# Substitutions in a nanobody designed against a TetR/AcrR family regulator

The target is a TetR/AcrR family transcriptional regulator C-terminal domain-containing protein from Roseobacteraceae.

Target sequence: MIERNCVMAPVPYDADRDLKAQLVDALEQSVIVITDKETLGLNRMVNAELLRDLDRAQAFYAELTTHNYPITQLIAGAMEAGTMRKADPSYAASQLLGLVKTFFFWPVYLLGERQDTSGIMEDCVNMFLSHYAADKEAAQ

Starting nanobody, numbered sequentially along the chain: EVQLVESGGGLVQAGESLRLSCAASGSIENFYLVGWYRQPPGKQREGVAAISSNGLEFYAESVKGRFAISKANAKNTVYLQMNSLRPEDTAVYYCKVYEYGDSYWGQGTQVTVSS

Nothing here is measured in an assay: all structures and effects on binding are computed predictions.

## Y100P

In the binder's CDR3, Y100 rests against target L64 and H67 and hydrogen-bonds to the latter. Its substitution by proline is flagged as possibly neutral for predicted affinity. Proline keeps no stable target contact, suggesting that the tyrosine's interactions contribute little.

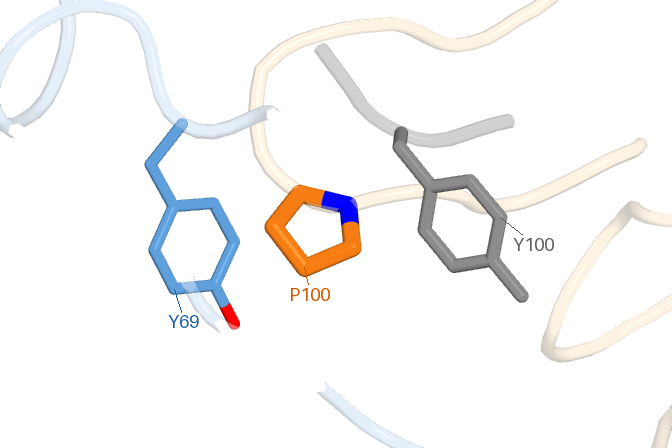
Y100P near target Y69, with the old binder overlaid on the new pose, the old side chain gray, the new one orange and the target blue. Each close-up shows one of several predicted models, with close polar atoms joined by dashes; a bond that most other predictions lack is treated as absent in the text.

## Y100F

Phenylalanine keeps the ring that meets target L64 and H67 but removes the hydroxyl. The modeled complex suggests that Y100F leaves binding about unchanged. The ring now lies against target M8, so this position appears to have no fixed partner.

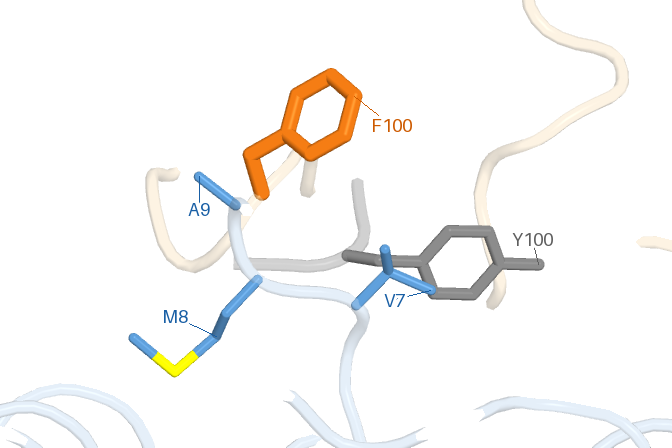
Y100F near target V7, M8 and A9, with the old binder overlaid on the new pose.

## S52G

Glycine removes the side chain of S52, a CDR2 residue that touches target F60. S52G is predicted to render the binder less potent at binding. Glycine only grazes target F60, although binder L33 gains contact with it. Lost packing or a more flexible loop may be responsible.

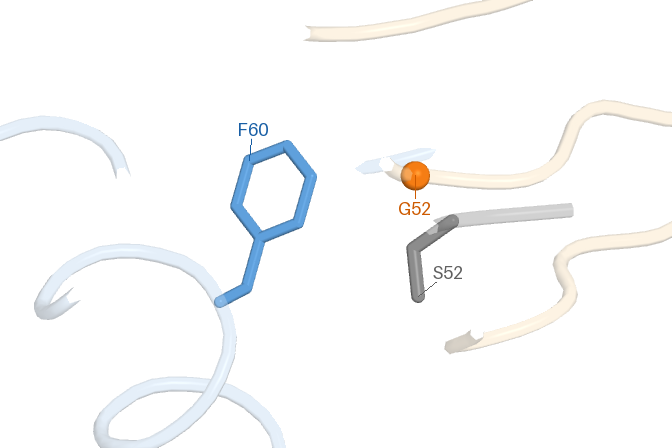
S52G beside target F60.

## F58Y

In CDR2, F58 sits among the target's helical residues V46, E49, L50, R56 and F60. Carrying tyrosine here, the binder is expected to bind far worse than the best design so far. The mutant cannot be placed reliably on the target. Plausibly, this largely nonpolar pocket has no room or hydrogen-bond partner for a hydroxyl.

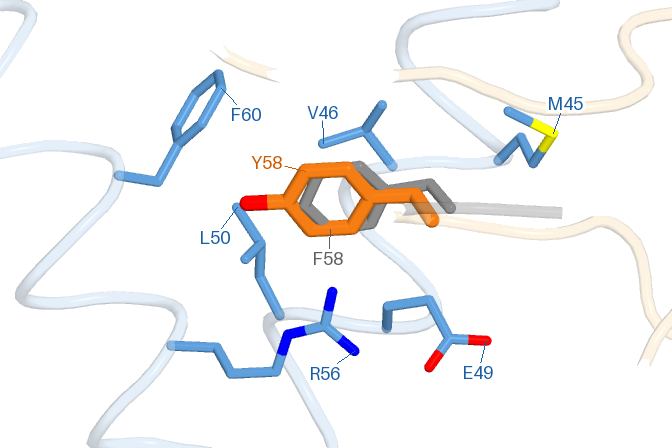
F58Y among target M45, V46, E49, L50, R56 and F60.

## F58P

Proline replaces the same ring between target V46, L50 and F60. The model suggests that F58P leaves affinity much lower than before. No dependable pose emerges. Proline sacrifices the aromatic surface and may also distort neighboring binder E57 and Y59, whose backbones hydrogen-bond to target R56 and E49.

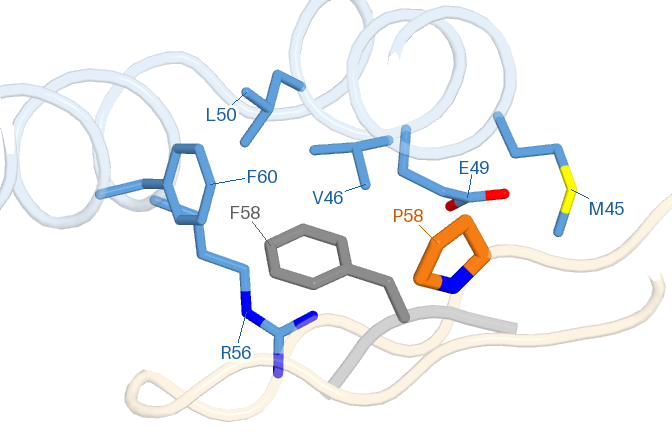
F58P with target V46, E49, L50, R56 and F60.

## S52N

Asparagine puts a larger polar group where binder S52 meets target F60. The prediction marks S52N as possibly making no difference to affinity. Contact with F60 persists, while binder W105 loses target E3. Set beside glycine, this suggests that having a side chain here matters more than its exact shape.

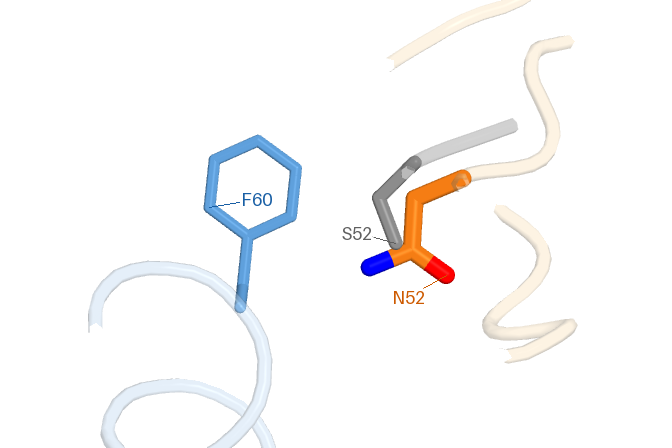
S52N next to target F60.

## Y100L

Leucine offers an aliphatic alternative to the binder tyrosine lying against target L64 and H67. In the modeled complex, Y100L neither tightens nor loosens binding appreciably. Leucine settles against target Y69 and P70, another change of partners without evident benefit.

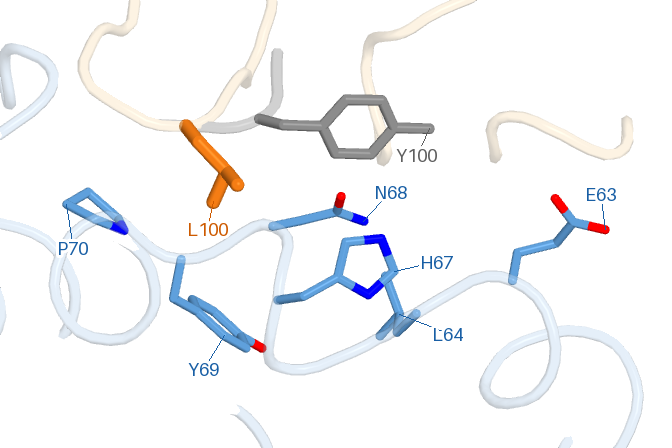
Y100L near target L64, H67, Y69 and P70.

## F58G

Glycine removes the whole side chain of binder F58 from the pocket around target V46, L50 and F60. F58G is predicted to make the nanobody a far less potent binder. Its placement becomes uncertain, as might follow from emptying a hydrophobic anchor site.

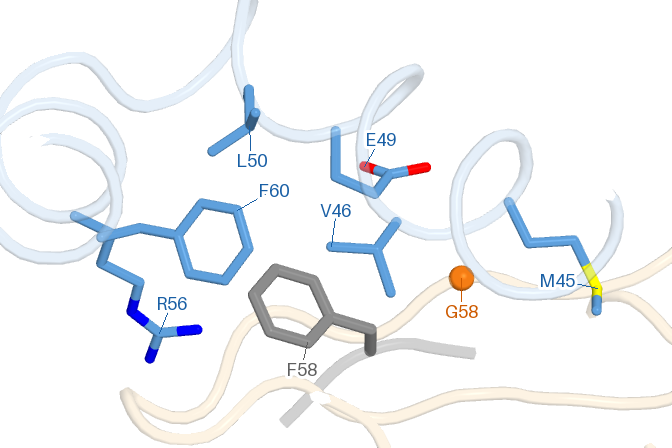
F58G amid target V46, E49, L50, R56 and F60.

## F58L

Leucine preserves hydrophobic character where binder F58 meets target V46, L50 and F60. With F58L, computed binding is much worse than for the best design so far. Again, no pose is trustworthy. Hydrophobicity alone seems insufficient, and the pocket probably needs the size and flatness of a phenyl ring.

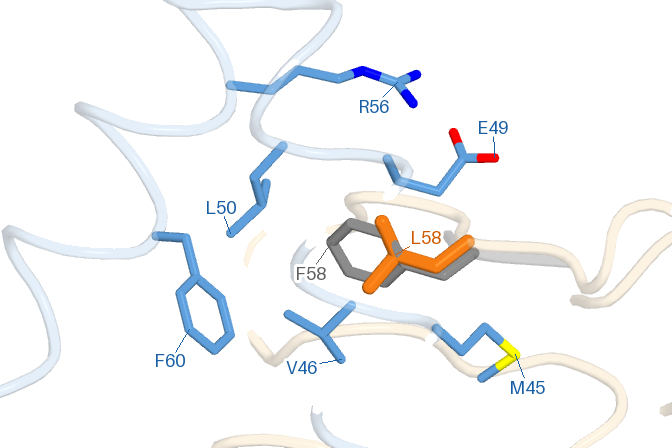
F58L surrounded by target V46, E49, L50, R56 and F60.

## S103Y

Tyrosine adds bulk at S103, a CDR3 residue that only brushes target N5 and C6. The model suggests that affinity stays about where it was. The ring reaches target V33, the pose shifts, and binder W105 loses target E3, so gains and losses may cancel.

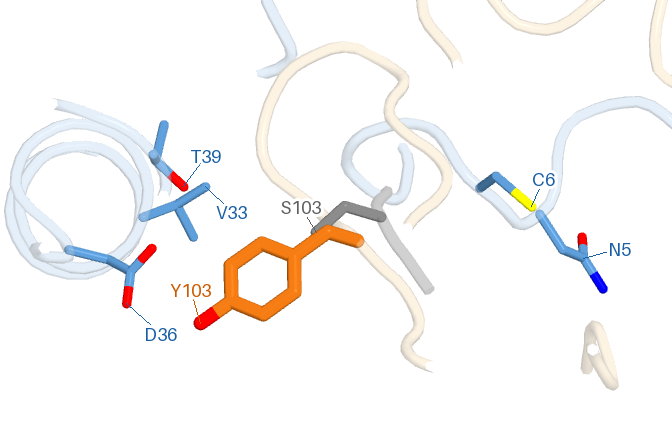
S103Y with target N5, C6, V33, D36 and T39.

## Y32L

In CDR1, Y32 lies against target L64. Its substitution by leucine is flagged for a possible gain in predicted affinity, and this mutant becomes the best design so far. Leucine touches both F60 and L64 of the target as the pose shifts. Binder L33 moves from target L42 to F60, while binder Y100 and W105 lose their packing against target H67 and E3, respectively. A compact nonpolar side chain may fit this helical surface better.

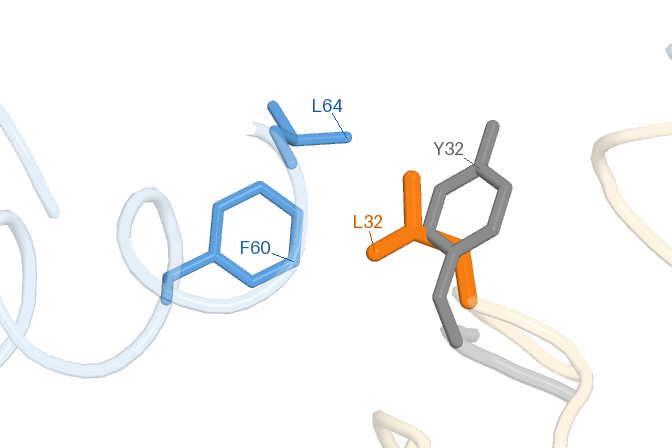
Y32L beside target F60 and L64.

## Y104K

With Y32L retained, lysine replaces CDR3 residue Y104, which scarcely reaches target I2. The modeled complex indicates essentially unchanged binding relative to the best design so far. Lysine finds no lasting partner, consistent with a peripheral position.

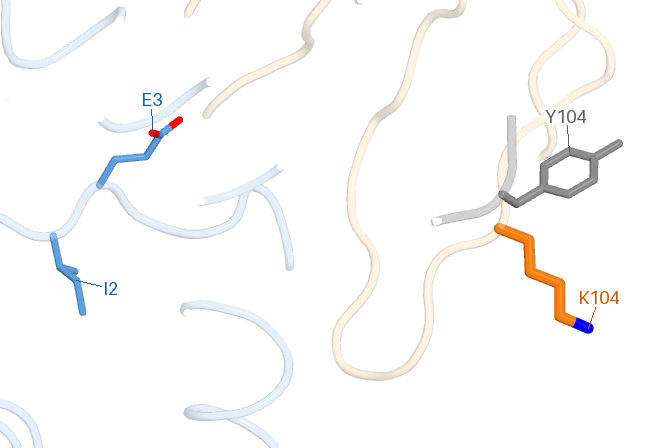
Y104K near target I2 and E3.

## Y100D

In the Y32L design, binder Y100 only skims target N5, C6 and V7. Aspartate here is predicted to render the binder neither more nor less potent. It makes marginal contact with target V7, and its charge probably remains solvated.

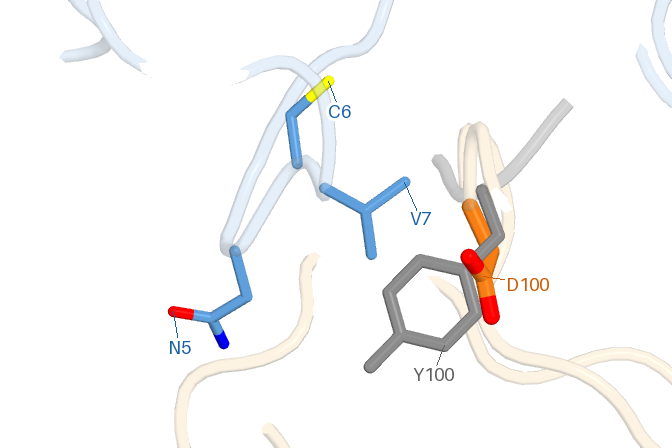
Y100D alongside target N5, C6 and V7.

## N54K

In CDR2, N54 hydrogen-bonds to the backbone of target A59 and rests against target E63. Carrying N54K, the binder is expected to bind better than the best design so far, and the substitution is kept alongside Y32L.

Target E63 now packs against the lysine and forms hydrogen bonds with binder S52 and the backbones of binder S53 and K54. A positive charge may suit this acidic neighbor, but no salt bridge appears, so the hydrogen bonds are the likelier explanation. Elsewhere, binder Y98 loses target L42, and binder D102 approaches the similarly charged target D36.

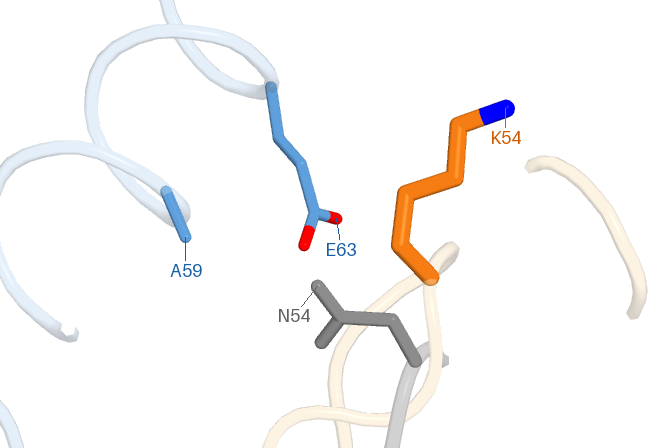
N54K with target A59 and E63.

## S52T

Threonine adds a methyl group to binder S52, which now touches target F60 and hydrogen-bonds to target E63. The model puts affinity at roughly its previous level. Both interactions survive, probably because the hydroxyl is preserved. A new backbone hydrogen bond between binder E99 and target M8 brings no clear advantage.

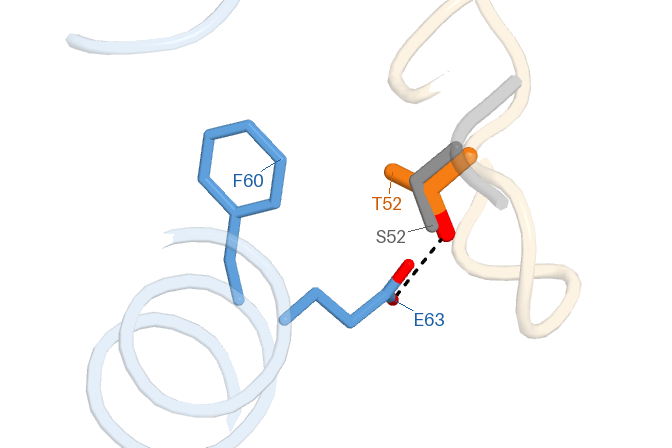
S52T beside target F60 and E63.

## L32A

Alanine shortens binder L32, which at this stage contacts target F60, E63, L64 and H67. The prediction flags a possible loss of affinity. Alanine barely reaches target N5, F60 and L64. Binder A50 also loses target L42, and binder Y98 its hydrogen bond to target N43. Leucine seems to fill a space that alanine cannot span and tyrosine fits less well.

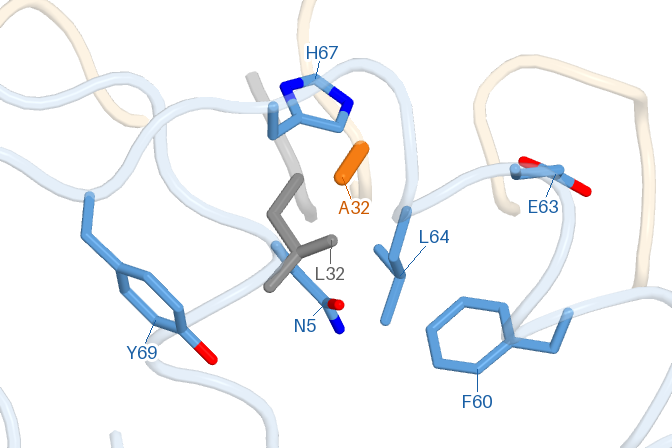
L32A among target F60, E63, L64, H67 and Y69.

## S103N

Asparagine replaces binder S103, which lightly touches target R4, N5 and C6. The modeled complex suggests that S103N tightens binding, and it joins Y32L and N54K in the best design so far.

Asparagine only grazes target V33, so its own contacts do not explain the result. Elsewhere, binder V2 gains a backbone hydrogen bond with target V7, binder Q3 packs against and hydrogen-bonds to target R4, and binder D102 parts from target D36. These changes may outweigh the lost hydrogen bond between binder Y37 and target E38.

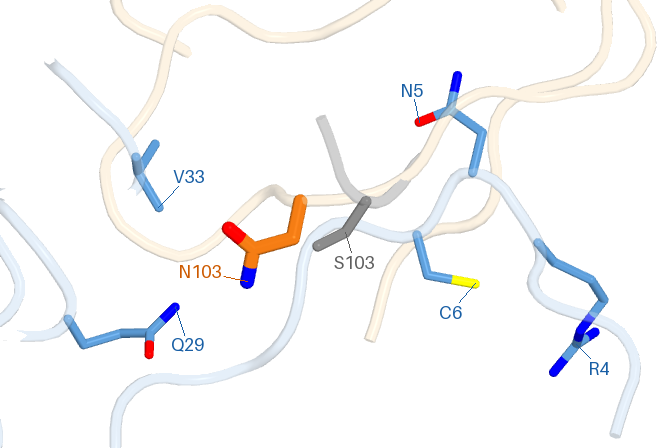
S103N near target R4, N5, C6, Q29 and V33.

## D102A

Alanine removes the charge of CDR3 residue D102, now only in glancing contact with target N5 and C6. Carrying D102A, the binder is predicted to bind much like the best design so far, and the substitution is not kept. Alanine skims target C6, V7 and V33, while binder Q3 loses its packing against target R4. With target D36 no longer close, there may be little repulsion to relieve.

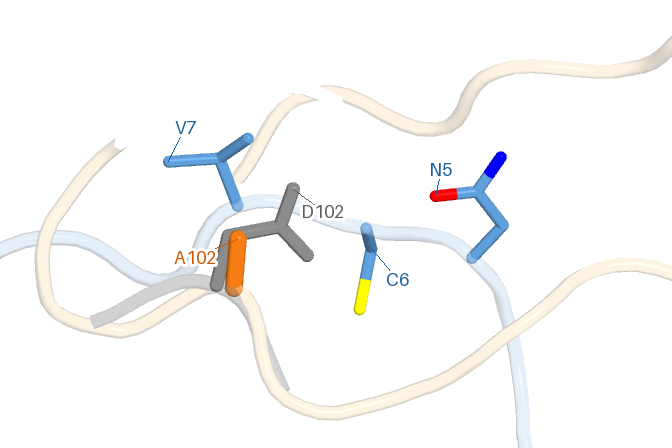
D102A alongside target N5, C6 and V7.

## Y32L, N54K and S103N together

The best design overall carries these three substitutions. It is predicted to bind far better than the starting nanobody, and its interface is modeled with confidence.

Final sequence: EVQLVESGGGLVQAGESLRLSCAASGSIENFLLVGWYRQPPGKQREGVAAISSKGLEFYAESVKGRFAISKANAKNTVYLQMNSLRPEDTAVYYCKVYEYGDNYWGQGTQVTVSS

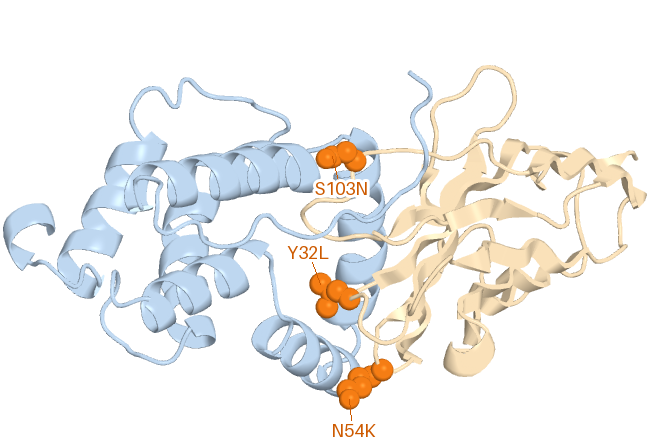
The final complex, with the target pale blue, the binder pale orange and the side chains of Y32L, N54K and S103N as orange spheres.

## What the target wants from a binder

The predictions favor closely fitted nonpolar packing on the target's helices. Binder position 58 needs phenylalanine in the pocket around target V46, L50 and F60, and position 32 does best with leucine against target F60 and L64. In CDR2, they favor a small polar residue at 52 and lysine at 54, with the loop hydrogen-bonding to target E63. Asparagine is preferred at binder position 103, possibly through indirect effects on contacts with the target's N-terminal loop.

Binder positions 100, 102 and 104 tolerate the substitutions tried but gain nothing clear from them. The predictions argue against glycine at 52, alanine or a return to tyrosine at 32, and above all tyrosine, leucine, proline or glycine at 58.